The target is hypoxanthine phosphoribosyltransferase from Bacteroidota.

Target sequence: MEPRTVTLHDCDFDTYICEEEIIAHITMMGEQLDKDYADKNPLFLAVLNGSFMFAADLMKRISIASEISFIRLSSYKDMQSTGTVKEILGLSEEVKGRHVVVLEDIVDTGHTVHGLLQQLEAKEPASLEVATLLLKPDCLQHDLKIRYVAKSIPNDFVVGYGLDYNGLGRNLRDIYKIVS

Starting minibinder sequence: NEYEEEEKRKLKEFEEALEKYKKAKEEGDEEAAEKYKKKLKNAMLKTPRGGLAAYFKKAYGEILEEAAKQQ

Structure prediction before any mutation:
Amino acid sequence: MEPRTVTLHDCDFDTYICEEEIIAHITMMGEQLDKDYADKNPLFLAVLNGSFMFAADLMKRISIASEISFIRLSSYKDMQSTGTVKEILGLSEEVKGRHVVVLEDIVDTGHTVHGLLQQLEAKEPASLEVATLLLKPDCLQHDLKIRYVAKSIPNDFVVGYGLDYNGLGRNLRDIYKIVS
Amino acid sequence: NEYEEEEKRKLKEFEEALEKYKKAKEEGDEEAAEKYKKKLKNAMLKTPRGGLAAYFKKAYGEILEEAAKQQ
């Protein structure tokens, strides 16, 4: 049983979204993706590091033929200097002509996702969409349309289920919200 | 544009607080060091993901690591 409150470094966090609710949302999303991408062999692109739990649980709920690859986004300064998201791991598969779904743990301003989508669009995929576990709609910029959203939340700092506070908390099964 | 100007302002304020934090630590002024540490923490927690957040997290993370080593 996960504790109600956890301390990470110098902050306390209370349970906010339990594992059961997270899995229920992911199950519904998997069902919708199965329908939308039937016979399209979609390529899922999971954005490291935070999406690893979301991606793992989502792929368990995808019943159609599909592929997954992982990418790592560059720092803010790298994006400012190049205007594009810098790949560290590189894409292991050709994007051209593929039905691509980007997997994110959380989207707030959407700045990093926007840069990634621009880079991917330049590679001429057959389609390009985003699936995120969490969305902060009040923070969203760039007039982005996020097709698949498991849960919208207020502008609170959260950890757990892949999300961290300075390296800690990614392994928590629940999502926690900062108290202080 | 206003967005870029606000980011520049946030970055400048963060770096000024970071410099003052470092100076307070060097001088042994624990009260001032705690004041600026709180400012840095709040800036990091309130900054949206992406953009400045990675830089603020790294800078504050170094403060957390330094504090752990002092034990």

All structures and binding outcomes described here come from computational prediction, and none has been measured.

## Candidate 1: Met44 and Gly51

The starting design, the initial reference, receives p.Met44Thr and p.Gly51Trp. Binder Met44, in helix 2, rests against target Tyr165, while Gly51, in helix 3, only grazes target Tyr76 and His111. The pair is predicted to be harmful and is set aside. No reliable bound arrangement emerges, so the new contacts are unknown. Threonine may be too short to reach the tyrosine, or tryptophan too large for the space beside a glycine.

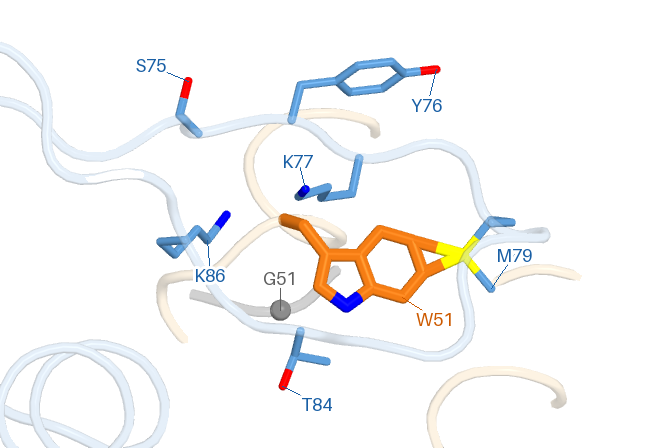
The p.Gly51Trp change near target Tyr76, Lys77 and Lys86, with the old side chain in gray, the new one in orange and target residues in blue. Only one of the repeated predictions is pictured each time, with dashes for its possible hydrogen bonds; the text goes by what most predictions agree on, which may be fewer bonds.

## Candidate 2: Pro48 and Tyr60

In p.Pro48His, the binder replaces a proline that lies against target Thr109 from the loop between helices 2 and 3. The accompanying p.Tyr60Gln removes a helix 3 hydrogen bond donor to target Asp10. Predicted binding is weaker, and the reference stands. The placement of this candidate is uncertain. Histidine could loosen a loop that proline stiffens, and the shorter glutamine might not reach the aspartate.

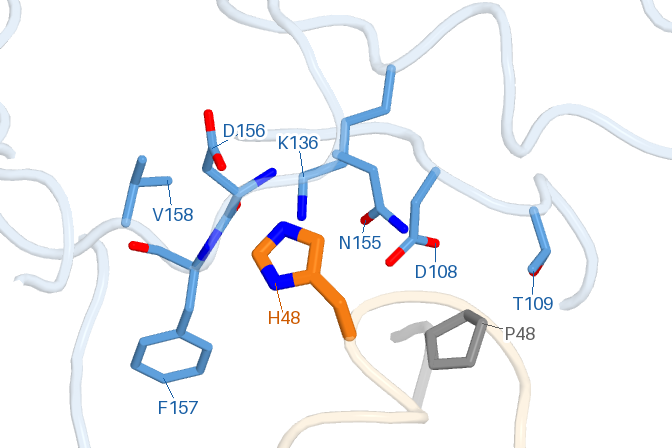
The p.Pro48His change, laid onto the earlier design's pose, near target Asp108, Thr109 and Phe157.

## Candidate 3: Arg49 and Gly61

This candidate combines p.Arg49Leu with p.Gly61Pro. The binder's loop residue Arg49 forms salt bridges with target Glu104 and Asp105, lies against Ile106 and hydrogen bonds to its backbone, and uses its own backbone to bond with target Asp108 and Thr109. Binder Gly61, in helix 3, brushes target Asn166. Together the changes are predicted to diminish binding, and neither is kept. The complex cannot be modelled with confidence. Leucine offers no charge to an acidic pocket and proline tends to disrupt helices, so either could be responsible.

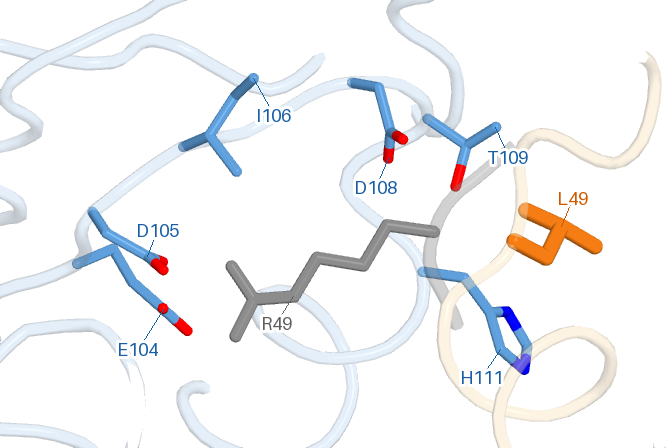
The p.Arg49Leu change, laid onto the earlier design's pose, beside target Glu104, Asp105 and Ile106.

## Candidate 4: Gly50

The single change p.Gly50Leu adds a side chain to a binder loop residue that makes marginal contact with target Thr112. It is predicted to be damaging, so glycine stays. Without a dependable model of the complex the cause is open, but the loop may need a backbone conformation that favors glycine, or may have no room for leucine.

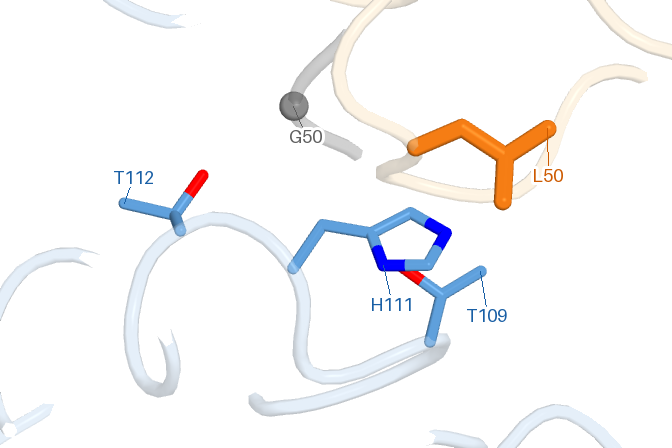
The p.Gly50Leu change beside target Thr109, His111 and Thr112.

## Candidate 5: Lys57 and Lys58

Neighboring lysines in binder helix 3 are replaced through p.Lys57Gln and p.Lys58Glu. Lys57 hydrogen bonds through its backbone to target Asn166, whereas Lys58 has no lasting contact with the target. Predicted binding is improved, and this candidate becomes the reference.

Binder Gln57 hydrogen bonds to the backbone of target Asn166, and binder Glu58 forms a salt bridge with target Lys77. Binder Arg49 also shifts, giving up its salt bridges to target Glu104 and Asp105 while gaining contact with Phe157, Leu163 and the backbone of Val158. Better polar pairing along helix 3 may underlie the gain, although the two changes cannot be credited separately.

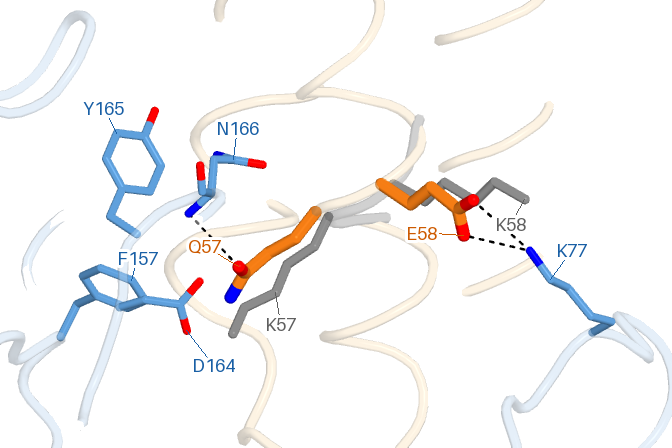
The p.Lys57Gln and p.Lys58Glu changes with target Lys77, Asp164 and Asn166.

## Candidate 6: Lys8 and Glu58

Here p.Lys8Leu alters a helix 1 residue with no persistent target contact, and p.Glu58Gln neutralizes the binder's partner for target Lys77. Predicted binding is essentially unchanged, and the reference is retained. Binder Leu8 also stays off the target, Gln58 merely skims target Asn166, and binder Leu64 loses its contact with that asparagine. The salt bridge therefore seems dispensable, unless Leu8 compensates indirectly.

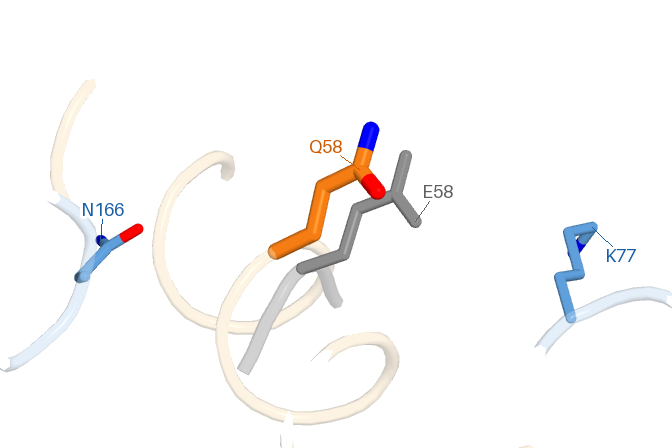
The p.Glu58Gln change near target Lys77 and Asn166.

## Candidate 7: Gly51 and Ala53

The changes p.Gly51Ala and p.Ala53Ser both fall early in binder helix 3. In the reference, Gly51 lightly touches target Tyr76, Lys86 and Thr112, and Ala53 does not consistently meet the target. The combination is predicted to be helpful and is carried forward as the reference.

Binder Ala51 now sits against target Tyr76, Ser53 remains out of contact, and binder Leu45 gains contact with target Tyr165. A methyl group plausibly fills a small gap and steadies the helix where tryptophan may have been too bulky, though a contribution from Ser53 cannot be excluded.

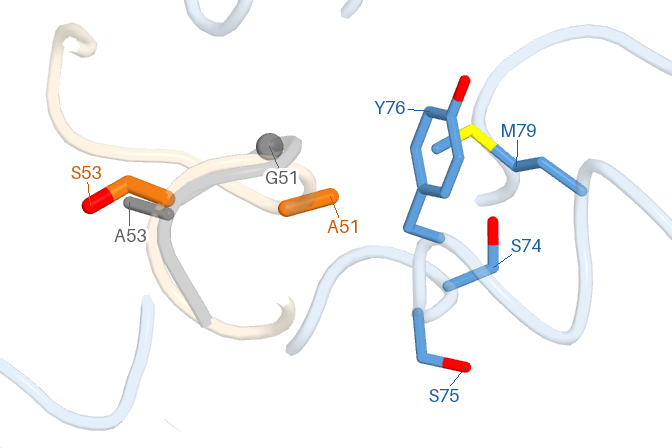
The p.Gly51Ala and p.Ala53Ser changes near target Ser75 and Tyr76, with the old binder laid onto the new pose.

## Candidate 8: Met44 and Gln57

With p.Met44Phe, a ring replaces the binder methionine beside target Tyr165. With p.Gln57Lys, the original lysine replaces a glutamine that lies along target Asn166 and bonds to its backbone. Predicted binding is much weaker, and both are rejected. No trustworthy binding geometry is found. The rigid ring may fit less well than flexible methionine, and lysine may not reproduce the glutamine's hydrogen bond.

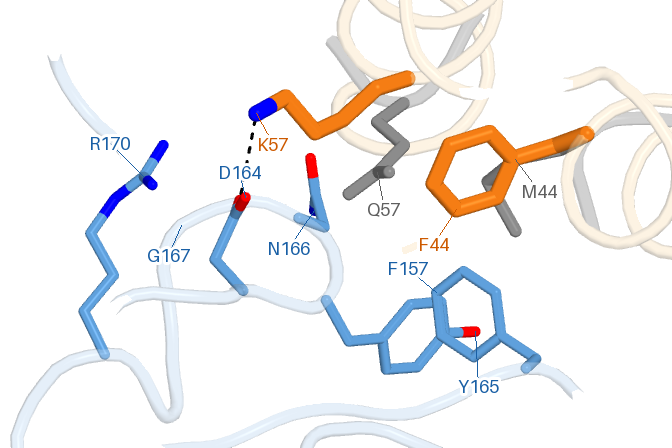
The p.Gln57Lys and p.Met44Phe changes near target Phe157, Tyr165 and Asn166.

## Candidate 9: Leu52 and Tyr60

Binder Leu52, in helix 3, leans on target Tyr76, and binder Tyr60 hydrogen bonds to target Asp10. Replacing them through p.Leu52Phe and p.Tyr60Leu is predicted to be highly damaging, so the reference holds. The binder's position is again unresolved. Leucine cannot form the side-chain bond to the aspartate, and phenylalanine might crowd the target tyrosine.

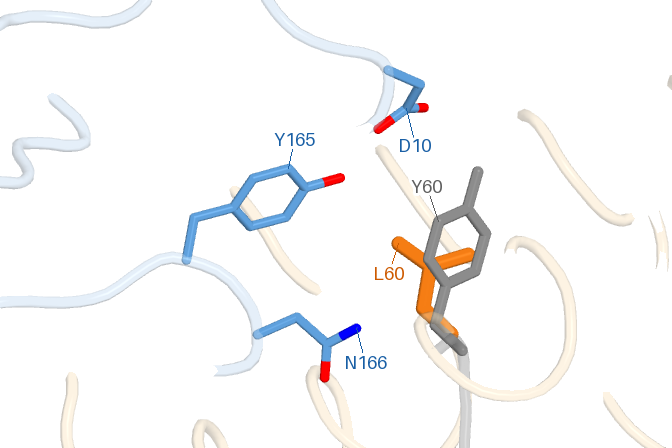
The p.Tyr60Leu change near target Asp10, Tyr165 and Asn166.

## Candidate 10: Arg49 and Tyr60

This candidate pairs p.Arg49Lys with p.Tyr60Leu. Binder Arg49 now lies against target Phe157 and Leu163, bonds to the backbones of Val158 and Asp164, and forms a salt bridge with Asp164; binder Tyr60 still bonds to target Asp10. Predicted binding is sharply reduced, and the pair is dropped.

Binder Lys49 preserves much of the arginine's network and also contacts target Ile106 and Asp108, but lacks the salt bridge. Binder Leu60 only brushes target Tyr165, and binder Lys41 loses its hydrogen bond to the backbone of target Asp10. Weakened anchoring at either aspartate, or both, could explain the decline.

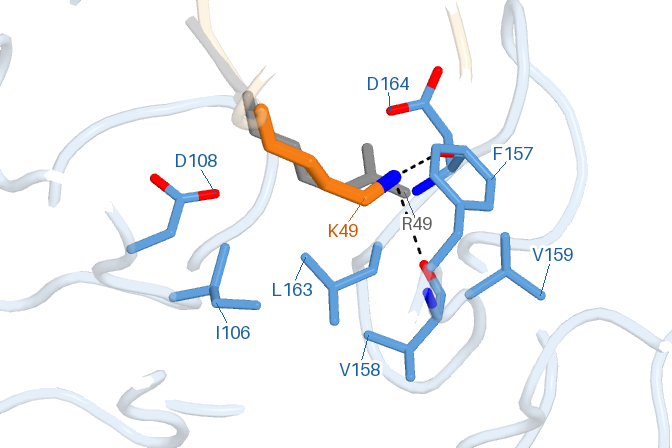
The p.Arg49Lys change among target Phe157, Val158, Leu163 and Asp164.

## Candidate 11: Leu45 and Gln57

The change p.Leu45Ile reshapes a binder helix 2 side chain that contacts target Phe157, Tyr165 and Ile178, while p.Gln57Glu charges the residue bonded to target Asn166. They are predicted to be very harmful and are not adopted. Binder Ile45 keeps Phe157 and Ile178 but loses Tyr165. Binder Glu57 retains the hydrogen bond, yet brings a negative charge close to target Asp164. Repulsion is a likely cause, possibly compounded by poorer packing of the isoleucine.

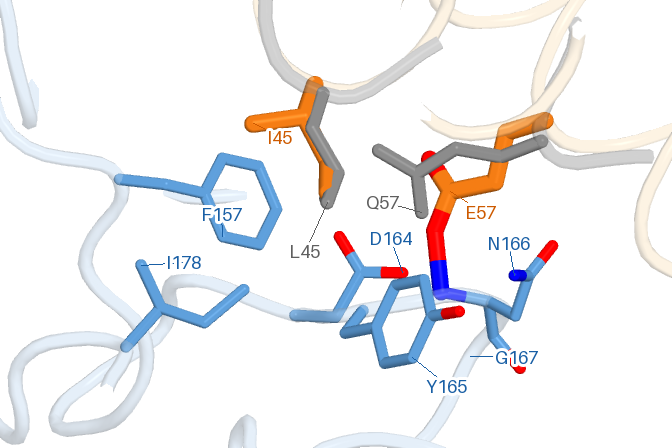
The p.Gln57Glu and p.Leu45Ile changes near target Phe157, Asp164, Asn166 and Ile178.

## Candidate 12: Gln57

On its own, p.Gln57Asn shortens the binder amide that touches target Asn166 and bonds to its backbone. It is predicted to diminish binding, and glutamine is retained. Binder Asn57 still touches that residue, but the hydrogen bond is gone, suggesting that glutamine's extra methylene provides the necessary reach.

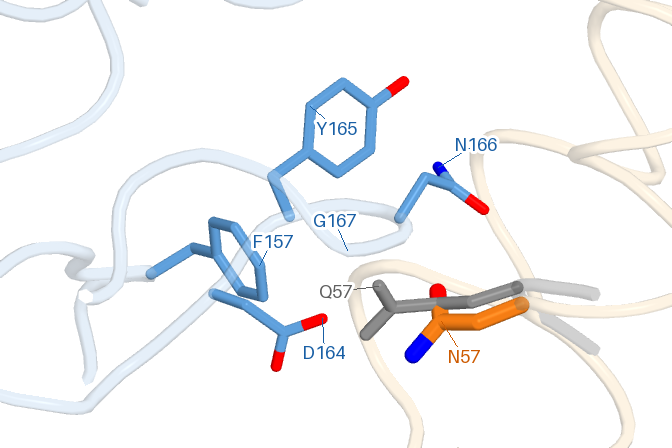
The p.Gln57Asn change beside target Asp164, Tyr165 and Asn166.

## Candidate 13: Tyr3 and Met44

In binder helix 1, p.Tyr3Glu replaces a ring lying against target His111, Gln141 and His142. It comes with p.Met44Phe, at the contact with target Tyr165. Predicted binding is far weaker, leaving the reference in place.

Binder Glu3 hydrogen bonds to both histidines, and Phe44 contacts target Phe157 as well as Tyr165. However, binder Lys41 loses its bond to the target Asp10 backbone, and binder Leu45 parts from Tyr165. Phe44, shared with candidate 8, may disturb the seating of helix 2, but it is never tested alone.

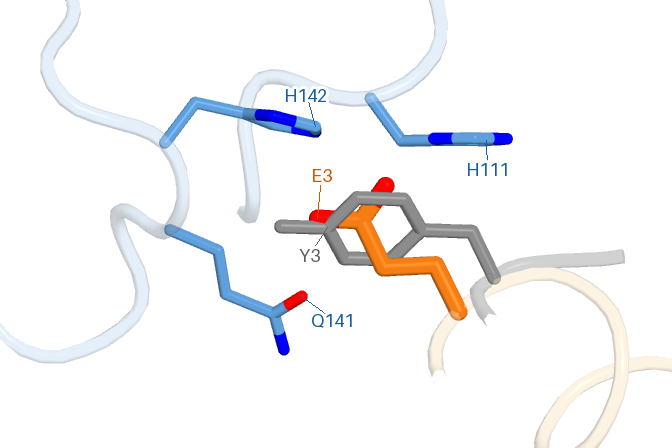
The p.Tyr3Glu change with target His111, Gln141 and His142.

## Candidate 14: Gln57

The lone change p.Gln57Tyr puts an aromatic ring in place of the binder amide bonded to the target Asn166 backbone. It is predicted to be strongly damaging and is discarded. Binder Tyr57 contacts target Phe157 and Asn166 without forming the hydrogen bond. As with asparagine, contact alone appears insufficient, and the ring's bulk may add to the cost.

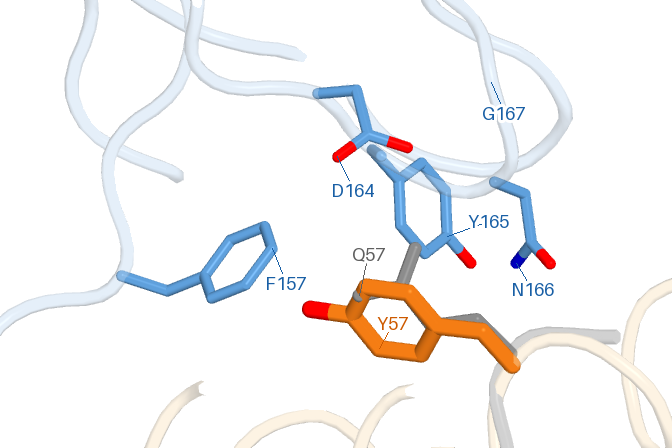
The p.Gln57Tyr change near target Phe157 and Asn166.

## Candidate 15: Phe56

Binder Phe56, in helix 3, has no sustained contact with the target. The change p.Phe56Leu is predicted to boost binding, and the candidate becomes the reference. Leu56 likewise stays clear of the target, while binder Leu45 loses contact with target Tyr165 and binder Leu64 with target His9. These contacts do not explain the gain, which might arise from packing within the binder.

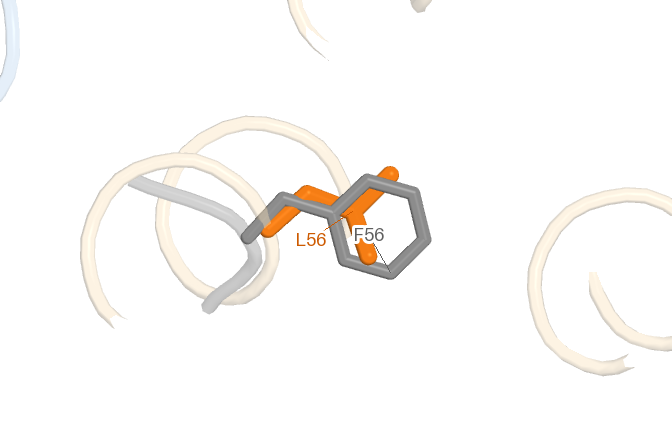
The p.Phe56Leu change, with no target residue close enough to be drawn.

## Candidate 16: Ala51 and Tyr60

The change p.Ala51Tyr enlarges the binder residue against target Tyr76, and p.Tyr60His replaces the ring that touches and hydrogen bonds to target Asp10. Predicted binding is greatly reduced, and neither is carried forward. Binder Tyr51 spreads across target Leu73, Ser74, Tyr76 and Lys86, while His60 bonds to target Asn166 instead of Asp10. The broader contact may reflect crowding, and the lost aspartate bond is an equally plausible cause.

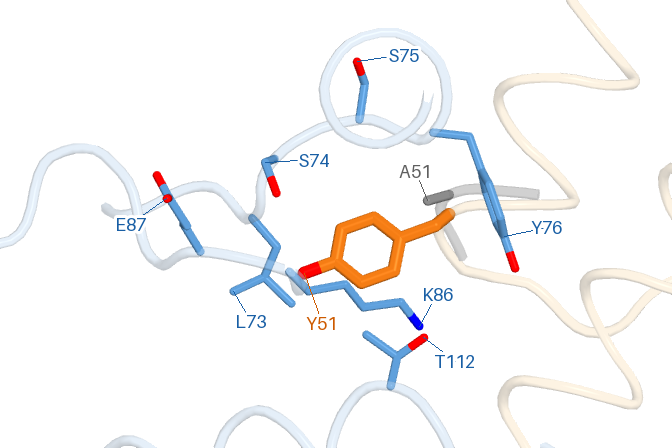
The p.Ala51Tyr change among target Leu73, Ser74, Tyr76 and Lys86.

## The resulting design

Candidate 15 is the best design overall, carrying p.Gly51Ala, p.Ala53Ser, p.Phe56Leu, p.Lys57Gln and p.Lys58Glu. Its interface is modelled with confidence, and its predicted binding is far stronger than that of the starting design.

Final sequence: NEYEEEEKRKLKEFEEALEKYKKAKEEGDEEAAEKYKKKLKNAMLKTPRGALSAYLQEAYGEILEEAAKQQ

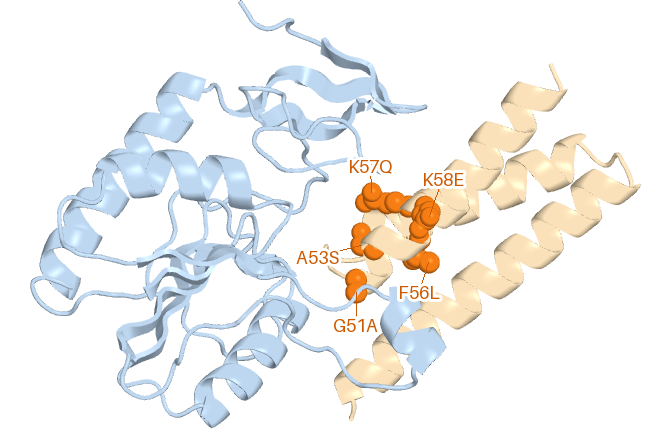
The whole final complex, with the target in pale blue, the binder in pale orange and side chains that differ from the start as orange spheres.

## What the predictions favor

The predictions favor precisely placed polar groups combined with compact hydrophobic packing. The clearest preference is for glutamine at binder position 57, neutral and long enough to reach the target Asn166 backbone. Binder Arg49 pairs with target Asp164 beside Phe157 and Leu163, framed by Pro48 and Gly50 in the loop. Binder Tyr60 and Lys41 hold target Asp10, with Leu64 alongside. Every candidate replacing Arg49 or Tyr60 has weaker predicted binding, although each also carries another change.

Target Tyr76 is covered by binder Leu11, Ala51, Leu52 and Tyr55, while binder Met44 and Leu45 supply aliphatic side chains to target Tyr165, Phe157 and Ile178. Binder Tyr3 adds a ring against target His111. Binder Glu58 complements target Lys77 but appears optional, and leucine is favored over phenylalanine at binder position 56, away from the target.

On the evidence of single changes, the binder should avoid leucine at position 50 and asparagine or tyrosine at 57. Paired changes also caution against negative charge near target Asp164 and large rings at binder positions 44, 51 and 52, even where a substitution adds contacts.